# Mutating a helical minibinder against a TetR-like domain

The target, a TetR-like C-terminal domain-containing protein from Bacillales: MRSIEEELIEKMMSTINISGEENILNELLKLILINKDLCKIIFNEKNSSHVLNTVLNSAHDITIAEIRRKLPNANETHLEYFFTYSTGGIIKVIRKWINDDMNIPTEEVVQILESMNVMSSQ

The starting binder, a 90-residue miniprotein: MDIFEDFKKLAKNEFSLKELLDLIKKAIKESDDPYTIIKYTLADAILFILFSALDAAKEFAKNHPPDSEDSEDDFIKYIAENILGVDFDN

Predicted structure:
């Protein structure tokens, strides 16, 4: 007997075959929407400076090292500022969306976040 | 505000959360675009917090037999302490 979970997985796998990174982010935003009351706590400015920052700080050095391994000429200081800029901007866009009672579809939030990717459009 | 209902929804979708986490890790590994890597590092952090919330909810349920109002308040406090690091009673 197929469960609701199995149907969701099949939809996610079908979506990935079309455009992996845009669809992955869209599915994350759908999870945030479904869990909006919990996510309001997570993205509260007070809690963001405690929980999200702790997790992001623990991932910071590994992420910078991974980018530098793939792009060995990349400046480490510039990557550190870019990490701060990018994570701060994405968090604030998602927080705004949550505070606006999620007044636009998740697909539109993805488009907004992708438009912030100046470096990939070089 | 109904955090308990959010945890019920999260628990129903636990398998989908694991699949999404695997897809995020794969996207990080396969990308050489710094914005994409950082974007999905943040997504991974958010999922980690959601998984931690789910694990705390499961652990709370093991140690607290079903009870109406008091169980709900204890549940919310337990989740906040274990995920958000907030000490309500200190």
């Amino acid at each position: 007997m197929r469960s609701i979970e199995e149907e969701l997985i099949e939809k996610m796998m079908s979506t990935i075959n079309i455009s992996g990174e845009e669809n992955i982010l869209n599915e994350l935003l759908k999870l945030i929407l479904i869990n909006k009351d919990l996510c309001k706590i997570i993205f509260n400015e007070k809690n963001s400076s405690h929980v999200l920052n702790t997790v992001l700080n623990s991932a910071h050095d590994i992420t910078i090292a991974e980018i530098r391994r793939k792009l060995p000429n990349a400046n480490e200081t510039h990557l550190e500022y870019f990490f701060t800029y990018s994570t701060g901007g994405i968090i604030k866009v998602i927080r705004k969306w949550i505070n606006d009672d999620m007044n636009i579809p998740t697909e539109e939030v993805v488009q907004i976040l992708e438009s912030m990717n100046v470096m990939s459009s070089q | 505000m109904d955090i308990f209902e959010d945890f019920k929804k999260l628990a129903k979708n636990e398998f989908s959360l694991k699949e999404l986490l695997d897809l995020i890790k794969k996207a990080i590994k396969e990308s050489d675009d710094p914005y994409t890597i950082i974007k999905y590092t943040l997504a991974d952090a958010i999922l980690f917090i959601l998984f931690s919330a789910l694990d705390a909810a499961k652990e709370f349920a093991k140690n607290h037999p079903p009870d109406s109002e008091d169980s709900e308040d204890d549940f919310i406090k337990y989740i906040a302490e274990n995920i958000l690091g907030v000490d309500f009673d200190n």

The site was a largely helical, hydrophobic surface with polar edges. The binder's first helix ran along the target from Ile24 to Leu38. Its second lay against target residues including Val55, Ile67, Phe82 and Ile90, and its third reached Ile41, His50 and Val51.

Every structure here was modelled, and every verdict on binding is a prediction drawn from the modelled interface, not a measurement. Each mutant was made from the best design so far, the incumbent, and compared with it.

## Helix 2 near the target's Ile67

I37F enlarged the binder's Ile37, which rested on the target's Ile67. Predicted affinity fell sharply. The phenylalanine kept that contact and added the target's Glu66, so the contacts alone did not explain the drop. A rigid ring may have fitted poorly between the helices.

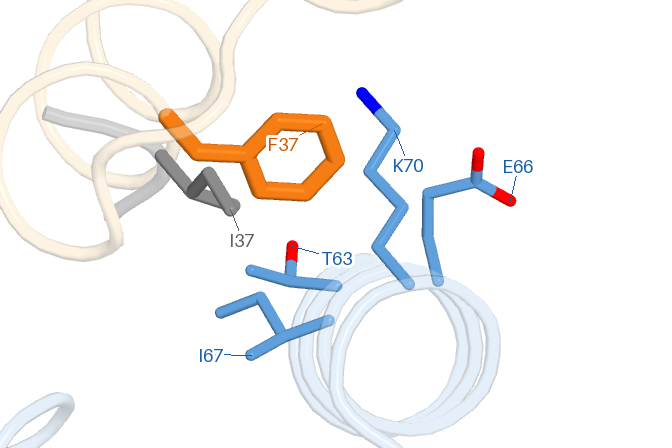
I37F beside the target's Thr63, Glu66, Ile67 and Lys70, with the old side chain gray, the new one orange and target residues blue. Each close-up shows one of several predicted models, with close polar atoms joined by dashes; only those that persist from model to model count as bonds in the text.

## Helix 1 and the target's Asp37–Leu38 edge

L23A shortened a leucine lying against the target's Ile16 and Ile24, while A53V enlarged an alanine that grazed its Leu38. The pair was predicted to be neutral and was not kept. Ala23 retained only Ile24, and Val53 settled onto Leu38. Either both changes mattered little or they offset each other.

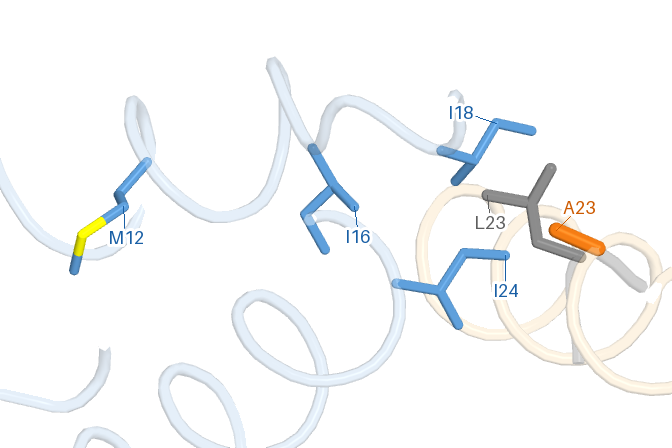
L23A with the target's Met12, Ile16, Ile18 and Ile24.

The next mutant combined D6R with A53D. The binder's Asp6 had touched the target's Asn35 and hydrogen-bonded to the backbone of Asp37 and Leu38, despite sharing Asp37's charge. This mutant was predicted to bind worse. The pose shifted, Arg6 only brushed the target's Ile9 and Met12, and Asp53 held no lasting contact. Losing the backbone bonds could have been responsible, as could placing a charge near the target's Leu38.

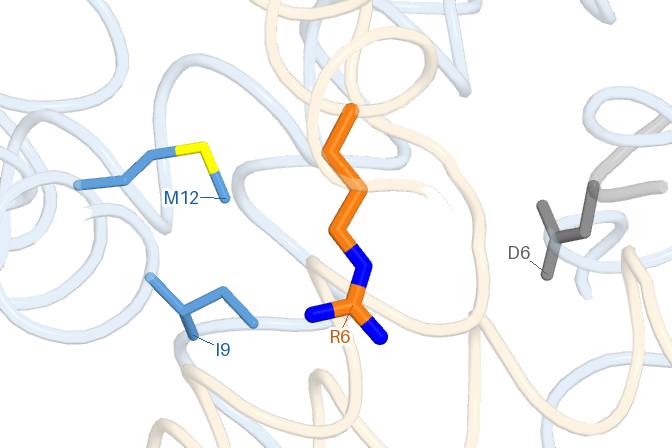
D6R near the target's Ile9 and Met12, with the old binder laid onto the new pose.

I3R replaced an isoleucine that leaned on the target's Asp37 and Ile41, and K12N changed a lysine with no regular partner. Predicted affinity was about the same, so the incumbent stayed. Neither new residue engaged the target, and the binder's first two residues let go of Asp37. Contacts gained along helix 2 may have compensated, or the tip of helix 1 may have contributed little.

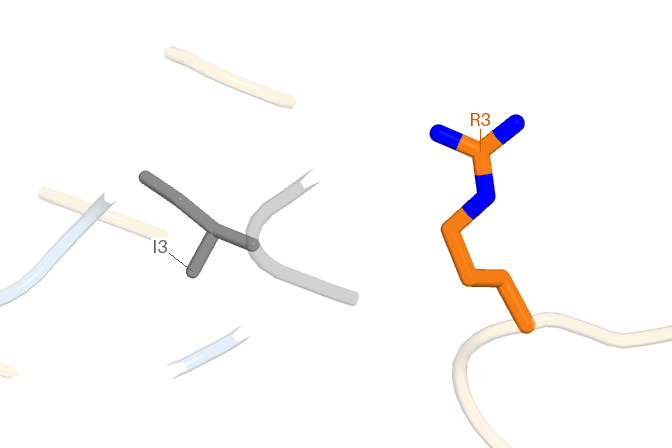
I3R, with the old binder laid onto the new pose and no target residue close enough to draw.

## Helix 2 along the hydrophobic face

E30L changed a glutamate at the fringe of the target's Lys70. With it came Y35L, replacing a tyrosine that lay against the target's Phe82, Ser86, Ile90 and Asn117 and hydrogen-bonded to the backbone of Leu113. Together they were predicted to be deleterious. Leu30 made only glancing contacts, while Leu35 kept just Phe82 and Asn117. The tyrosine's lost reach and hydroxyl were the likelier cause, though the mutations were not separated.

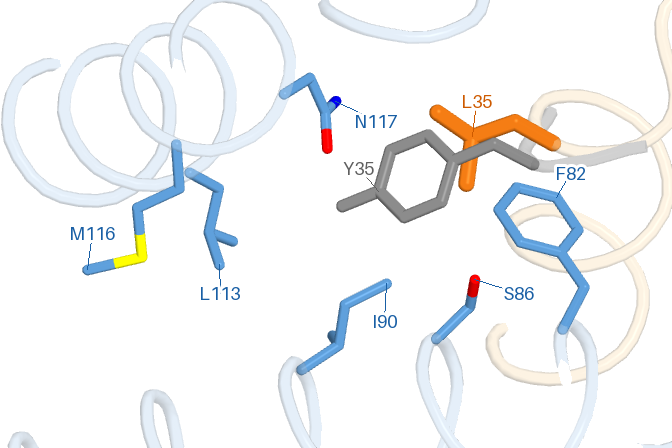
Y35L among the target's Phe82, Ser86, Ile90, Leu113, Met116 and Asn117.

L42A trimmed a binder leucine that sat against the target's Leu56, Ile90 and Ile91. Predicted affinity rose, and this mutant became the incumbent. The alanine hardly reached those residues, but new contacts appeared elsewhere, including the binder's Asn13 with the target's Leu31. The leucine had perhaps been too bulky for the helix to seat well. Even a hydrophobic side chain on a hydrophobic surface can be the wrong size.

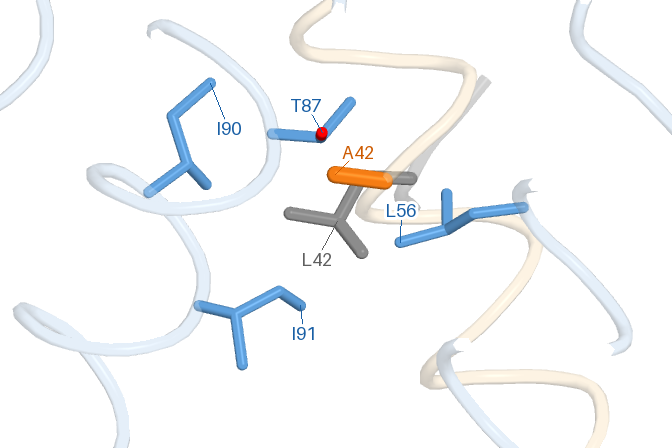
L42A facing the target's Leu56, Thr87, Ile90 and Ile91.

Y40Q replaced a tyrosine that covered the target's Glu21, Ile24 and Leu25 and hydrogen-bonded to the Glu21 backbone. The mutant was predicted to bind worse. Gln40 merely skimmed Glu21 and Ile24, the pose moved, and the binder's Asp6 lost its bond to the target's Asp37 backbone. Glutamine can donate hydrogen bonds too, but it apparently lacked the reach and broad nonpolar face needed here.

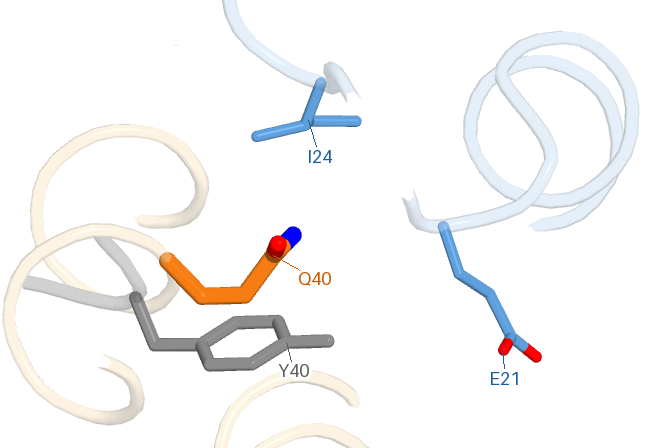
Y40Q by the target's Glu21 and Ile24, with the old binder laid onto the new pose.

## The flanking helices

K9W changed a helix 1 lysine that touched the target's Ile34, and A80L extended a helix 3 alanine with no consistent target contact. The combination was predicted to be beneficial, and both mutations were carried forward. Trp9 spanned the target's Leu31 and Ile34, while Leu80 reached its Ile41 and Asn47. Each plausibly buried more hydrophobic surface at the rim, but their separate shares were unknown.

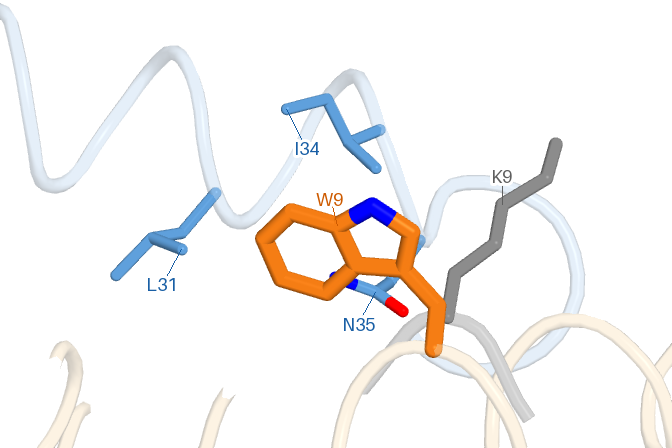
K9W next to the target's Leu31, Ile34 and Asn35.

## Helix 2 between the target's Thr63 and Leu113

The binder's Lys39 lay across the target's Leu25 and Ile90 and formed a salt bridge with Glu114, while Thr41 lightly touched the target's Leu56, Ala59, Thr63 and Phe83. With K39L and T41G, predicted affinity was higher, making this the new incumbent.

Leu39 gave up the salt bridge but added the target's Leu113 to its hydrophobic neighbors. Gly41 stayed just within reach of Ala59 and Thr63, and the binder's Asp32 gained a salt bridge to the target's Lys70. Leucine may have suited the greasy pocket better than a charge did, and glycine may have made room for the helix.

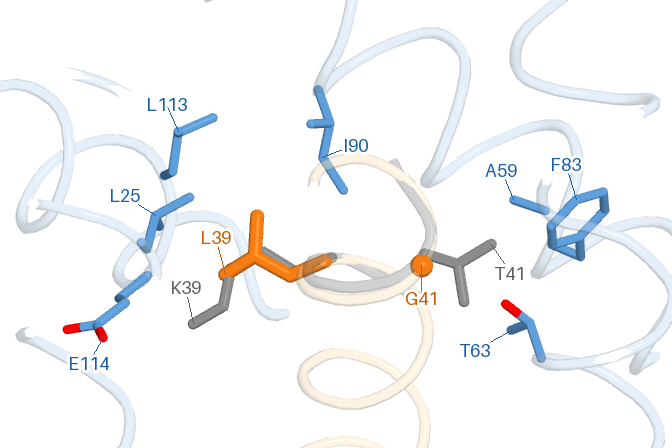
K39L and T41G with the target's Leu25, Ala59, Thr63, Phe83, Ile90, Leu113 and Glu114.

L39I then swapped that leucine for its isomer, alongside another try of A53V near the target's Leu38. Predicted affinity was much lower. Ile39 held the target's Leu25 and Ile90 but missed Leu113, Val53 again met Leu38, and the salt bridge to Lys70 disappeared. Since A53V had appeared in a neutral pair earlier, suspicion fell on isoleucine's branching close to the backbone, although the background had since changed.

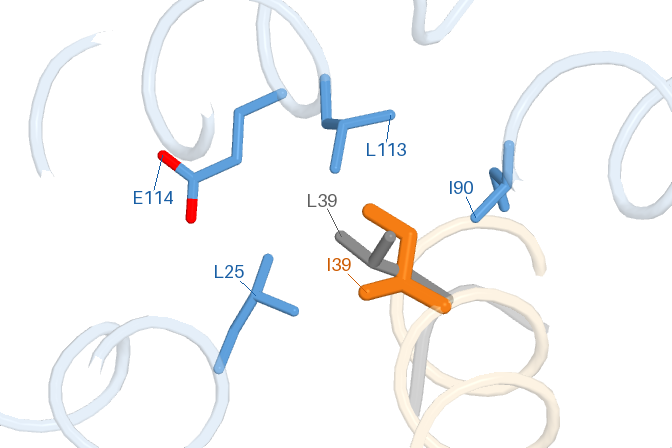
L39I with the target's Leu25, Ile90, Leu113 and Glu114.

## Around the target's Leu31

L17I and L47I made the same swap at two other binder positions. Leu17 had rested on the target's Leu31, and Leu47 had grazed its Leu28 and Leu31. Predicted affinity hardly moved, and neither was kept. Ile17 preserved its contact and Ile47 engaged both target leucines more fully, suggesting that this patch accepted either shape.

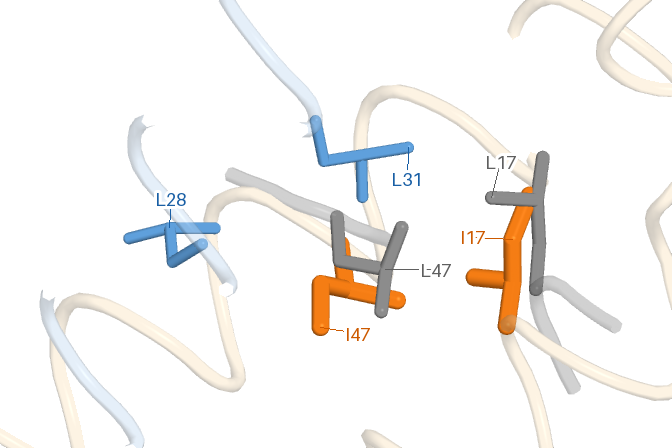
L47I and L17I against the target's Leu28 and Leu31.

D6Q altered the aspartate bonded to the backbone of the target's Asp37 and Leu38, while L50N put a polar group in place of a leucine on the target's Leu31. The mutant was predicted to bind far worse. No reliable pose emerged, so its contacts could not be read. Glutamine may have failed to reproduce the aspartate's bonds, and asparagine would have been a poor partner for a leucine.

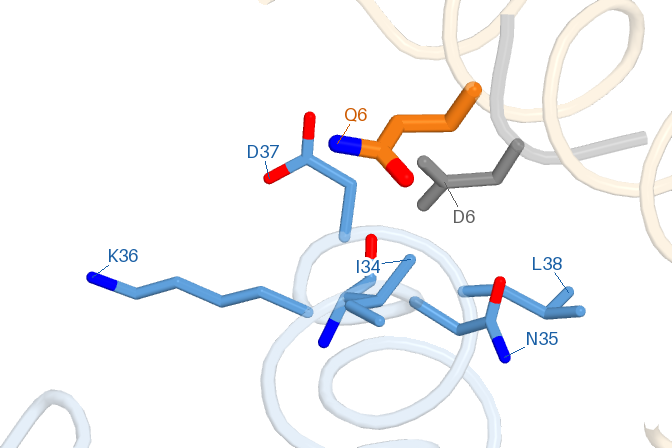
D6Q beside the target's Ile34, Asn35, Lys36, Asp37 and Leu38.

## Across the three helices

G41S added a small side chain where the binder's glycine skirted the target's Ala59 and Thr63. L84F enlarged a leucine nestled among the target's Asn47, His50, Val51 and Thr54. The predicted effect was neutral, and the incumbent stood. Ser41 hydrogen-bonded to Thr63, but Phe84 lost Thr54 and the salt bridge to the target's Lys70 broke. Gains and losses may have balanced.

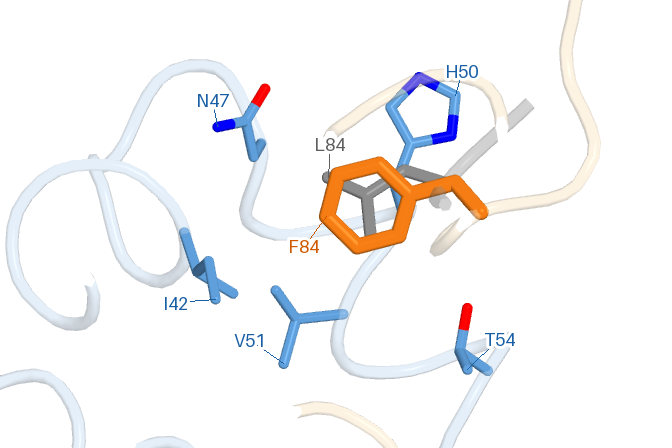
L84F with the target's Ile42, Asn47, His50, Val51 and Thr54.

D2E lengthened an aspartate whose backbone hydrogen-bonded to the target's Asp37. Its partner, L23N, replaced a leucine by now only loosely touching the target's Ile16 and Ile24. Predicted binding was essentially unchanged, and the pair was dropped. Glu2 touched Asp37 without the hydrogen bond, and Asn23 brushed Ile24. As with alanine earlier, position 23 seemed not to need its leucine.

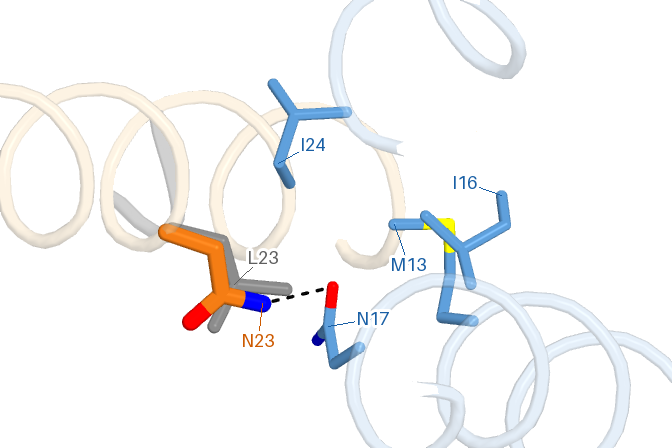
L23N near the target's Met13, Ile16, Asn17 and Ile24.

Y35M revisited the tyrosine bonded to the target's Leu113 backbone, which now also touched Met116. It was paired with L80Y, at the leucine resting on the target's Ile41. Predicted affinity fell steeply. Met35 kept the target's Phe82, Ser86, Ile90 and Asn117 but lost Leu113, Met116 and the hydrogen bond. Tyr80 kept Ile41 and added Asn47. Both replacements of Tyr35 had now removed that bond and fared worse, which implicated the tyrosine without ruling out the accompanying mutations.

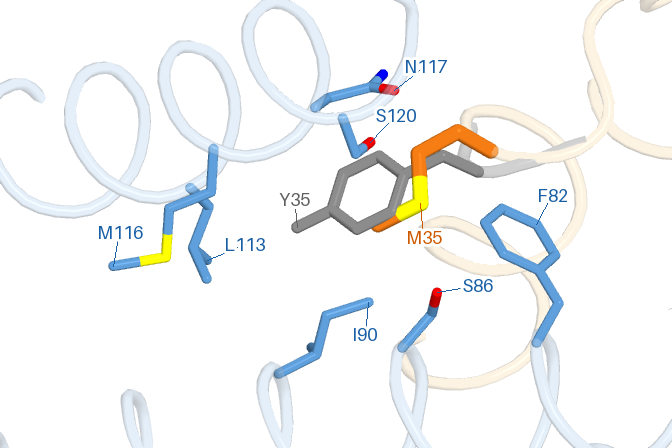
Y35M among the target's Phe82, Ser86, Ile90, Leu113, Met116, Asn117 and Ser120.

## The N-terminus and helix 1

D2K reversed the charge of the binder residue whose backbone bonded to the target's Asp37. It was predicted to be neutral and was set aside. Lys2 touched Asp37 but formed neither that bond nor a salt bridge. With aspartate, glutamate and lysine all faring alike, charge probably mattered little here.

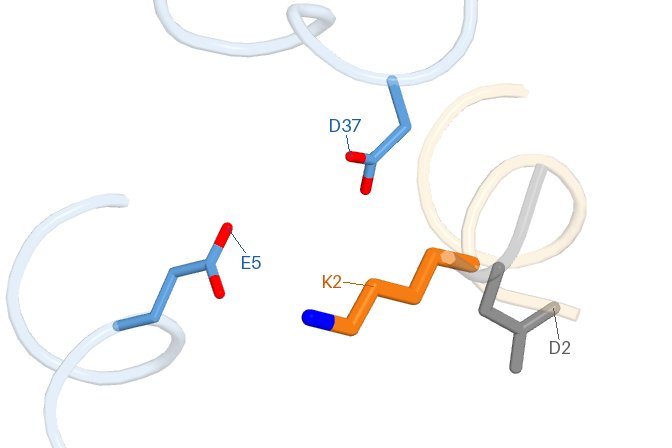
D2K with the target's Glu5 and Asp37.

E19K reversed another charge, at a binder glutamate with no persistent target contact. Predicted affinity stayed level, and the incumbent remained. Lys19 reached the target's Ile18, a peripheral contact that apparently added little.

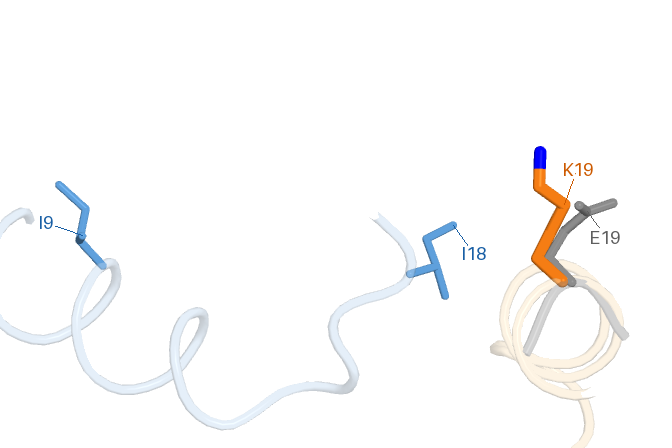
E19K near the target's Ile9 and Ile18.

## What this target wants

The best design carried K9W, K39L, T41G, L42A and A80L. It had a confidently modelled interface and was predicted to bind far better than the start.

Its sequence: MDIFEDFKWLAKNEFSLKELLDLIKKAIKESDDPYTIILYGAADAILFILFSALDAAKEFAKNHPPDSEDSEDDFIKYILENILGVDFDN

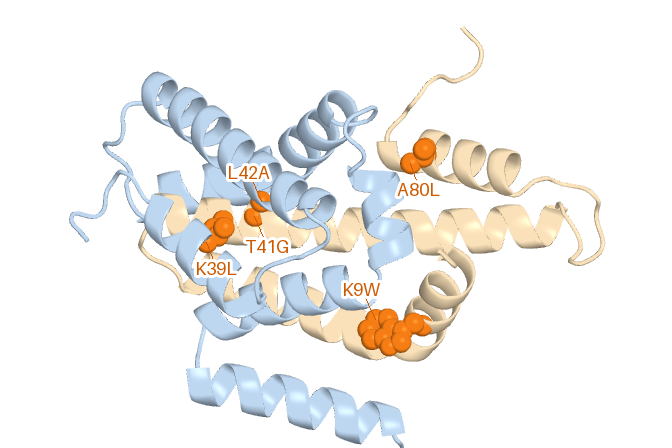
The final complex, with the target pale blue, the binder pale orange and side chains that differ from the start as orange spheres.

The predictions favored a closely fitted helix 2. That meant tyrosine at binder position 35, bonded to the target's Leu113 backbone, isoleucine at 37 against Ile67, and leucine at 39 among Leu25, Ile90 and Leu113. They preferred tyrosine to glutamine at 40, and small residues next to it: glycine or serine at 41 and alanine at 42.

On the flanks, they favored Trp9 and Leu80 as a pair, covering the target's Leu31, Ile34 and Ile41. They also supported keeping the binder's Asp6 on the target's Asp37–Leu38 backbone, despite the like charge nearby. Binder positions 2, 3, 12, 19 and 23 looked tolerant.

The clearest things to avoid were phenylalanine at 37, glutamine at 40 and a return to leucine at 42, each tested alone. Paired mutations also argued, less directly, against replacing Asp6 or Tyr35, isoleucine at 39, asparagine at 50 and aspartate at 53.